The target is a HutD-family protein from Pleomorphomonas.

Target sequence: MSLRLLTAADFRRLPWQNGRGTTLELVRHDDTSGTLLWRLSVADVVEPGPFSPLPGIDRVITLIDGNGFDLDFGGMRPPVSLRPFEPQAFSGDWPTVASAVHGPSRDFNVMTARGTIIAEVGLAEDGAMEADFAYIFAAHGSVTVKAADAIVRAETGELVECRQENAMSVEGDDLGAVLVVRLSRTDGTTIPGA

Starting binder: MYSDLNIRFNEDISDDWLRRLYVFYAKFFFSKEELSKISDEEFDDIYEELKEFLIEKNLTFDDFIDFIVDLAEAFREGEDLRDVIDDFIERHS

Predicted complex (target, then binder):
């Protein structure tokens, strides 16, 4: 099946070592030696504080709920203020802190192995699209993905994994809150089925 | 700290990279005035001992942050900063 629905039954809620929160891991894919290739997750930011560094990982963070916050990258680039559904790319190598936190915020995170996997994160648009490999995440509302032989509907908090679709369409009641994560290999080859 | 992915320090970690983390997070947890009252030599000596121990025990980024927080608290309470590193070593030995 070229479309696969991922739901709460597929996710892992992982505690932080400090006991102050959890991360909801939606997807994790490793190479054969167990090294992270890509990961999609959702987490809350409720107070100012450090982000864990992840050397060798490229990151894209998107504010999906709450008032937002700033990210300070230790001078590696100017600080940024997160705005709803505006993806922000940064390096896991950089020292990073959340600041200007005014109440809880929720963010969607994409992590990829630098030099191996490239992520492009954007908003869904109504109509036809194609993907070699993508995830379509319903942060709010729902989204229906139609392919030649399948129709899959993701409810809020769920996502659709899409593989090698030449022609599919995306419909939803709030596509401005639906994220599309396109993954590709840096060497230009197709991401394998497993 | 905002991650379940909590790296561990080992011999492959660049000294330059770890020093940048140390300086950056010290600036986050100390005020500029507080930092100005710590000699560069003392601050560097603490770093070198901390780095060696983090690598030796394969400690995590959370352990590193907890140390920086303890260092800032000890400073504000007028405590000897060397006691912070000694206590940290004892707790993780």
């Amino acid at each position: 099946m070229s479309l696969r629905l991922l739901t709460a039954a597929d996710f892992r809620r992982l505690p932080w070592q400090n006991g102050r929160g959890t991360t909801l891991e939606l997807v994790r894919h490793d190479d054969t030696s167990g090294t992270l290739l890509w990961r999609l997750s959702v987490a809350d930011v409720v107070e100012p504080g450090p982000f864990s560094p992840l050397p060798g990982i490229d990151r894209v963070i998107t504010l999906i709920d709450g008032n937002g916050f700033d990210l300070d990258f230790g001078g590696m680039r100017p600080p940024v203020s997160l705005r709803p559904f505006e993806p922000q790319a940064f390096s896991g190598d950089w020292p990073t802190v959340a600041s200007a936190v005014h109440g809880p915020s929720r963010d969607f995170n994409v992590m990829t192995a630098r030099g191996t996997i490239i992520a492009e994160v954007g908003l869904a648009e109504d109509g036809a699209m194609e993907a070699d490999f993508a995830y379509i995440f319903a942060a709010h509302g729902s989204v229906t993905v139609k392919a030649a032989d399948a129709i899959v509907r993701a409810e809020t908090g769920e996502l659709v994994e899409c593989r090698q679709e030449n022609a599919m369409s995306v419909e939803g009641d709030d596509l401005g809150a639906v994220l599309v994560v396109r993954l590709s290999r840096t060497d230009g080859t197709t991401i394998p089925g497993a | 700290m905002y991650s379940d992915l909590n790296i561990r320090f080992n011999e492959d970690i660049s000294d330059d990279w770890l020093r940048r983390l140390y300086v950056f997070y010290a600036k986050f947890f100390f005020s500029k005035e507080e930092l100005s009252k710590i000699s560069d030599e003392e601050f560097d000596d603490i770093y070198e001992e901390l780095k060696e121990f983090l690598i030796e025990k394969n400690l995590t980024f959370d352990d590193f942050i907890d140390f920086i927080v303890d260092l800032a608290e000890a400073f504000r309470e007028g405590e000897d900063l060397r006691d912070v590193i000694d206590d940290f070593i004892e707790r993780h030995s």

All structures and binding outcomes here are computational predictions; none has been measured.

## Mutant 1

Q: What happens when the binder changes Tyr2 to Asn, Asp4 to Leu and Ile65 to Val?

A: Computed binding drops sharply. Originally, Tyr2 rests against the target's Trp16 and Phe51, Asp4 forms a salt bridge with target Arg39, and Ile65 touches target Pro50. The mutant cannot be placed reliably, so blaming the lost ring or charge is only an inference.

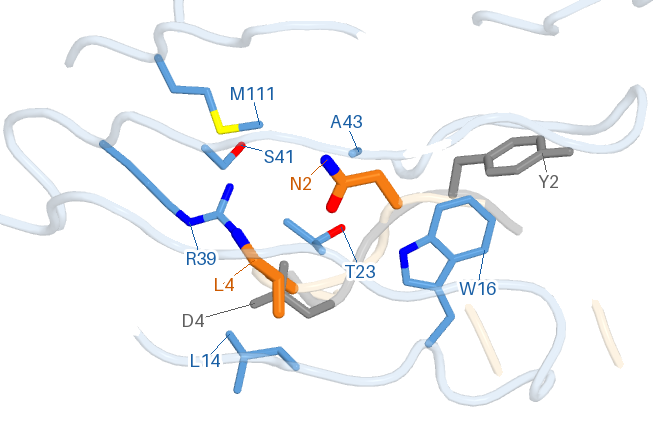
Tyr2 to Asn and Asp4 to Leu (old side chains gray, new orange) near target Trp16, Thr23 and Arg39 (blue). Only one of the repeated predictions is pictured each time, with dashes for its possible hydrogen bonds; some don't hold up in repeat predictions, and the text doesn't count them.

## Mutant 2

Q: How about Tyr2 to Asp, Asp4 to Asn and Asn6 to Glu?

A: These are expected to hurt. Asp2 only grazes the target, Asn4 meets target Arg39 with a hydrogen bond instead of a salt bridge, and position 6 loses its hydrogen bond to target Gln17.

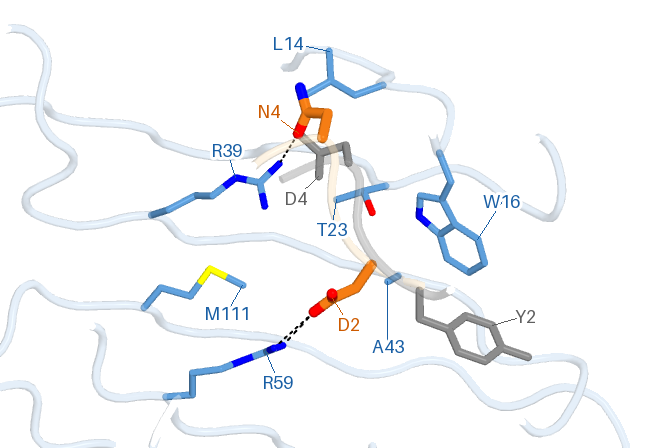
Tyr2 to Asp and Asp4 to Asn, near target Leu14, Trp16 and Arg39.

## Mutant 3

Q: What does Phe24 to His do alone?

A: Computed binding goes up, making this the working design. Histidine keeps most of the old contacts, including target Pro95 and Val97. It also hydrogen-bonds to the backbone of target Asp72 and Gly74, which phenylalanine's ring cannot do, and this probably explains the gain.

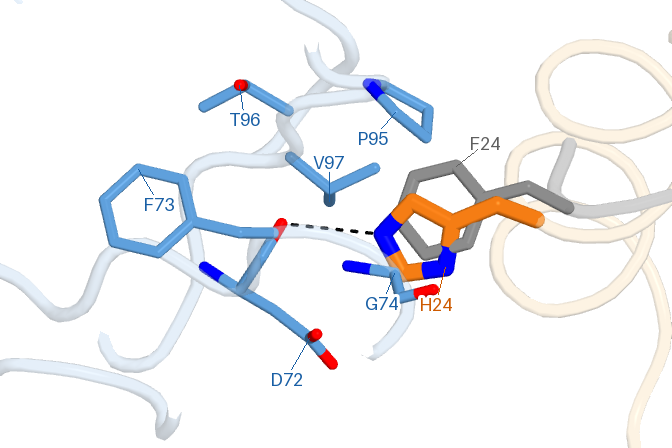
Phe24 to His, beside target Asp72, Gly74, Pro95 and Val97.

## Mutant 4

Q: How do Leu21 to Phe, Phe28 to Leu and Phe61 to Tyr fare?

A: They come out far behind in the prediction. Phe21 gains target Asp93 and Trp94, but Leu28 loses target Pro48 and Gly49, and Tyr61 shifts from target Phe51 and Ser52 toward Pro55. The losses along this loop may outweigh the gain.

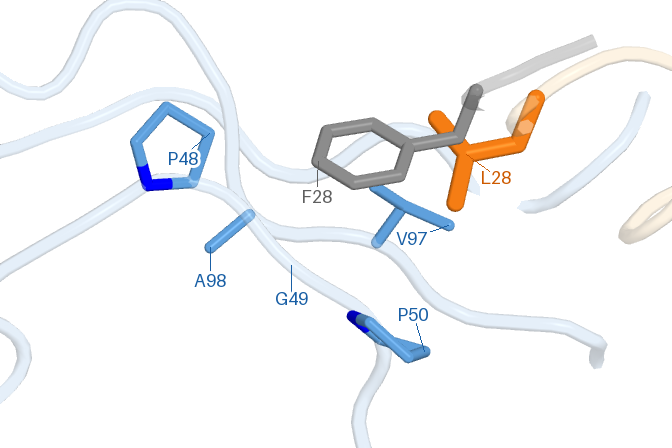
Phe28 to Leu, near target Pro48, Gly49, Pro50 and Val97.

## Mutant 5

Q: What follows from Ile7 to Pro, Trp17 to Tyr and Ile65 to Glu?

A: Affinity is expected to fall greatly. Positions 7 and 17 both let go of target Pro53 and Pro55, and tryptophan's hydrogen bond to the backbone of target Asp93 disappears. Glu65 also puts a charge against the nonpolar ring of target Pro50, probably a poor match.

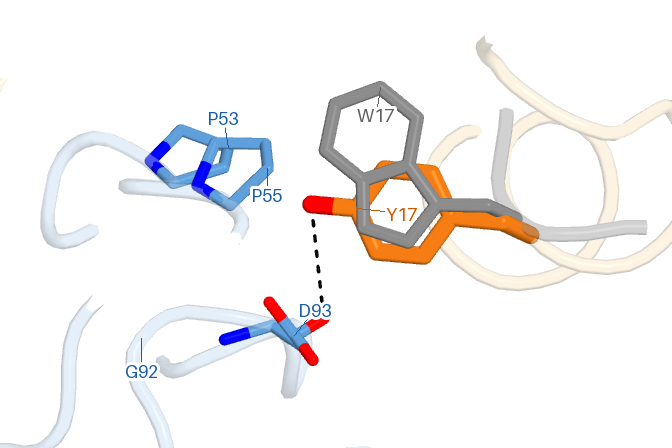
Trp17 to Tyr, near target Pro53, Pro55 and Asp93.

## Mutant 6

Q: And Leu5 to Glu, Ile7 to Phe and Leu21 to Phe?

A: Computed binding stays about level, so the working design stands. Glu5 trades contact with target Met111 for salt bridges to target Arg28 and Arg39, Phe7 covers the same prolines as isoleucine, and Phe21 adds target Asp93 and Trp94. These contacts do not explain the lack of gain.

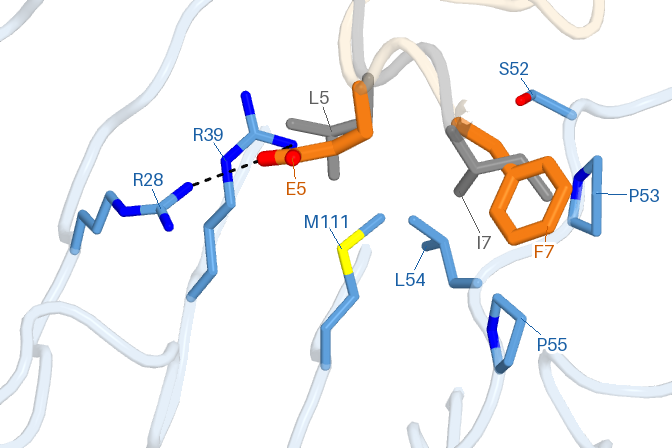
Leu5 to Glu and Ile7 to Phe, near target Arg28, Arg39, Pro53 and Pro55.

## Mutant 7

Q: What is the effect of Phe61 to Leu alone?

A: The replacement is expected to reduce affinity. Leucine keeps target Pro53 and reaches Pro55, but leaves Phe51 and Ser52, as tyrosine does. Phenylalanine's particular shape seems to suit this stretch of the target.

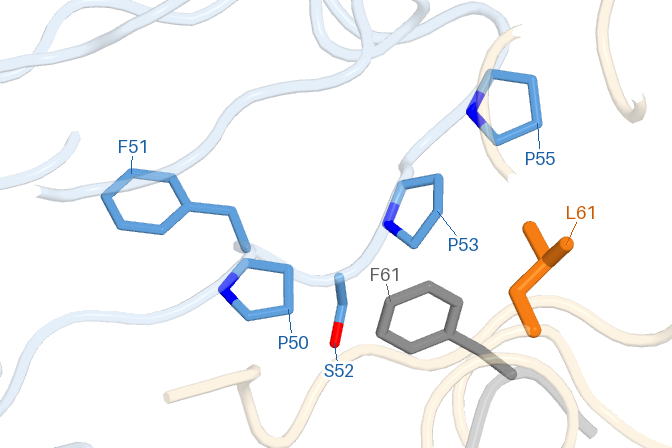
Phe61 to Leu, beside target Phe51, Ser52, Pro53 and Pro55.

## Mutant 8

Q: Where do Tyr2 to Phe, Leu5 to Phe and Phe29 to Met lead?

A: Computed binding goes down. Phe2 lies against target Trp16 and Phe51, whereas Tyr2 makes only light contact in the working design's model, and Phe5 and Met29 keep their predecessors' partners. Elsewhere, binder Tyr25 loses its hydrogen bond to the backbone of target Thr96, but the cause of the decline is unclear.

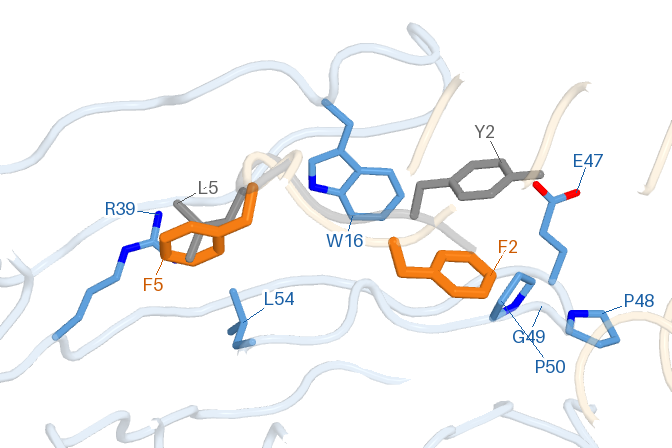
Tyr2 to Phe and Leu5 to Phe, near target Trp16, Arg39, Pro50 and Leu54.

## Mutant 9

Q: What about Arg20 to Lys, Leu21 to His and Ile65 to Leu?

A: This mutant comes out behind in the prediction. Each position keeps its target partners: Met76 for Lys20, Pro53 and Pro95 for His21, and Pro50 for Leu65. Polar histidine may suit prolines less well than leucine does, though no replacement can be singled out.

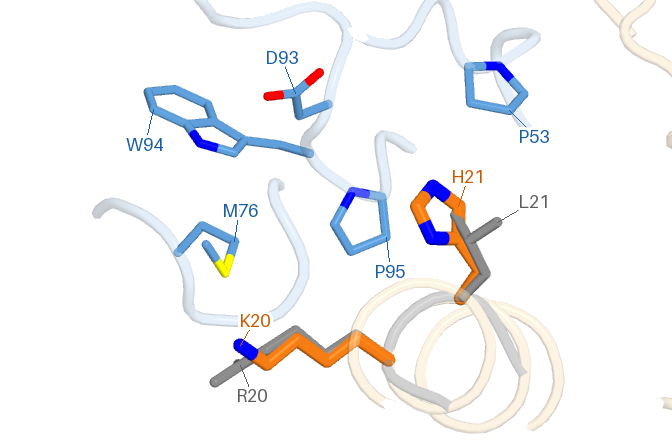
Leu21 to His and Arg20 to Lys, near target Pro53, Met76 and Pro95.

## Mutant 10

Q: How does the binder respond to Leu5 to Glu, Glu11 to Lys and Phe53 to Val?

A: It comes out ahead in the prediction, and all three replacements enter the working design. Where leucine offers nonpolar contact, Glu5 pairs its negative charge with target Arg28 and Arg39, and its backbone hydrogen-bonds to target Ser52. Positions 11 and 53 have no lasting target contact before or after. Still, Glu5 makes the same bonds in mutant 6 without a net gain, so it cannot take sole credit.

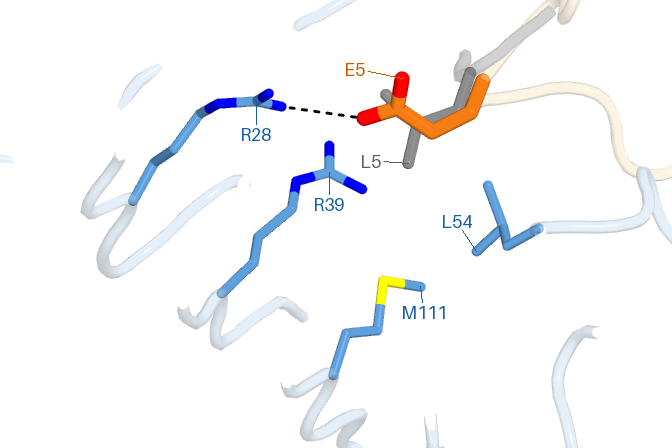
Leu5 to Glu, among target Arg28, Arg39, Leu54 and Met111.

## Mutant 11

Q: What does Arg20 to Ala do?

A: It is expected to hurt badly. Arginine's long side chain lies against target Met76, while alanine falls short and merely brushes target Pro95. Lost reach is a plausible cause, although binder Tyr2 and Asp4 also lose contacts.

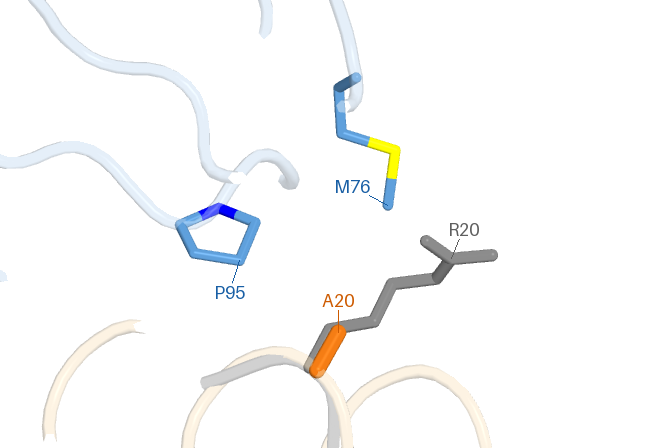
Arg20 to Ala, near target Met76 and Pro95.

## Mutant 12

Q: What comes of Ile7 to Phe, Phe9 to Tyr and Leu21 to Phe?

A: Together they are expected to enhance affinity, and they join the working design. Phe21 extends from target Pro53 and Pro95 onto Asp93 and Trp94. Phe7 keeps its proline contacts and adds a backbone hydrogen bond to target Ser52, while Tyr9 just reaches target Pro53. Broader aromatic coverage may help, but both phenylalanines also appear in the neutral mutant 6, so context seems to matter.

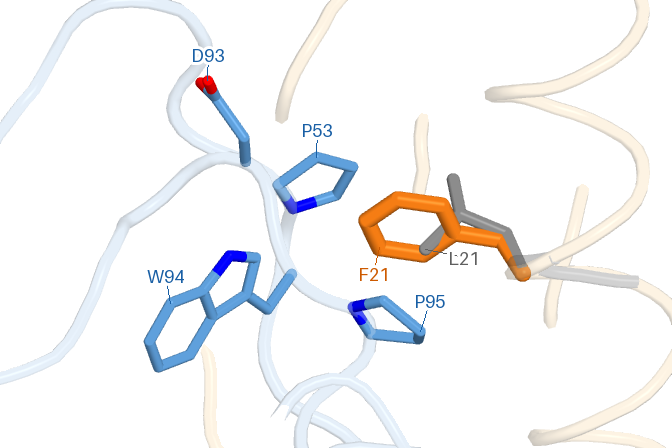
Leu21 to Phe, beside target Pro53, Asp93, Trp94 and Pro95.

## Mutant 13

Q: How do Phe21 to Trp, Phe61 to Ile and Asp62 to Gly compare?

A: Computed binding falls steeply. Trp21 hydrogen-bonds to the backbone of target Asp93, but Ile61 loses target Pro50 and Phe51, and binder Tyr25 loses target Pro95 and its hydrogen bond to Thr96. Position 62 has little contact either way, though flexible glycine could weaken its helix.

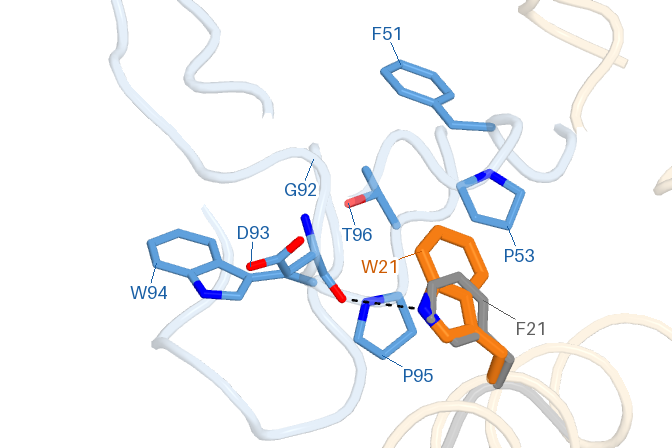
Phe21 to Trp, near target Pro53, Asp93, Trp94 and Pro95.

## Mutant 14

Q: What happens with Tyr2 to Thr, His24 to Trp and Phe28 to Val?

A: The mutant lands far behind in the prediction, and sits differently on the target. Thr2 has no lasting contact, Trp24 leaves target Asp72 and Gly74 for a patch around Val42 and Arg106, and Val28 meets target Phe11. Changing these rings together apparently spoils the original fit.

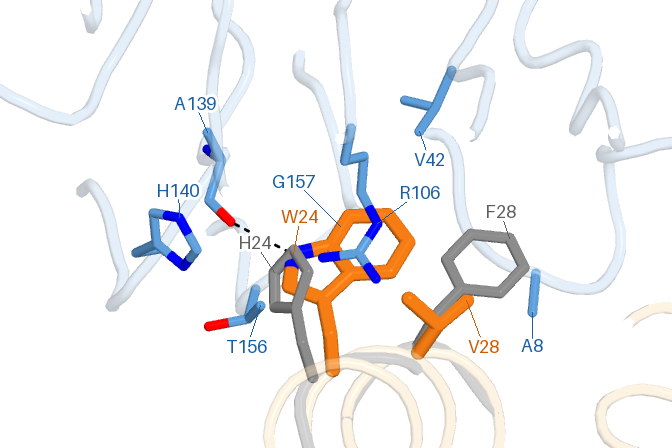
His24 to Trp and Phe28 to Val, with the old binder laid onto the new pose, near target Val42, Arg106 and Ala139.

## Mutant 15

Q: And Tyr9 to Phe, Phe21 to Ser and Phe61 to Trp?

A: These are expected to reduce affinity greatly. Small, polar Ser21 retains only a faint touch on target Pro95, Trp61 loses target Pro50 and Phe51 despite its size, and position 9 loses its light contact. Poorer coverage of the target's prolines is a likely reason.

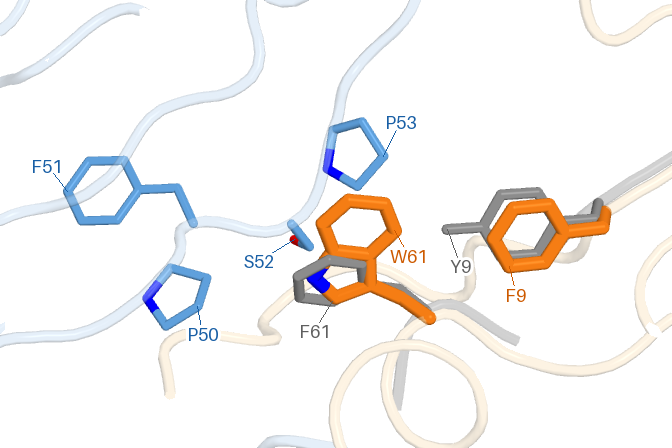
Phe61 to Trp and Tyr9 to Phe, near target Pro50, Phe51, Ser52 and Pro53.

## Mutant 16

Q: What does Arg20 to Met do?

A: Computed binding hardly moves, and the working design keeps arginine. Methionine preserves the contact with target Met76 and adds Pro95. Taken with the alanine result, this suggests that length matters more than charge here.

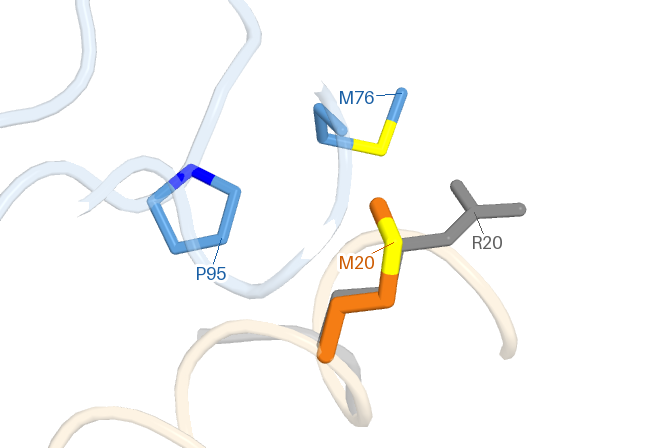
Arg20 to Met, beside target Met76 and Pro95.

## What the predictions favor

The best design is mutant 12, far ahead of the start in the prediction. It carries Leu5 to Glu, Ile7 to Phe, Phe9 to Tyr, Glu11 to Lys, Leu21 to Phe, Phe24 to His and Phe53 to Val.

Final binder: MYSDENFRYNKDISDDWLRRFYVHYAKFFFSKEELSKISDEEFDDIYEELKEVLIEKNLTFDDFIDFIVDLAEAFREGEDLRDVIDDFIERHS

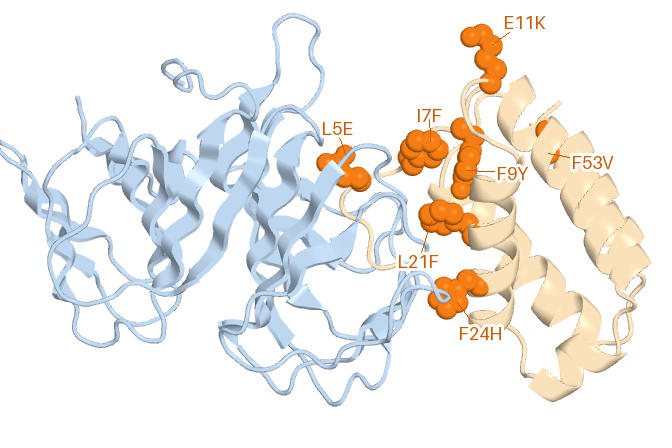
The final complex, with the target pale blue, the binder pale orange and side chains that differ from the start as orange spheres.

The predictions favor aromatic rings over the target's proline-rich loops: binder Tyr2, Tyr25, Phe28 and Phe61 around target Pro50, and binder Phe7, Trp17 and Phe21 around target Pro53. They also favor acidic side chains at binder positions 4 and 5, facing target Arg39, though that evidence comes from combined replacements.

Single replacements give the firmest guidance: a hydrogen-bonding histidine at 24, phenylalanine over leucine at 61, and a side chain at 20 long enough to reach target Met76. With less certainty about individual causes, the predictions discourage small polar residues at 2 or 21, removing the ring at 28, and shrinking Trp17. Extra bulk is no safe remedy, since every mutant with tryptophan at 21, 24 or 61 comes out far behind in the prediction.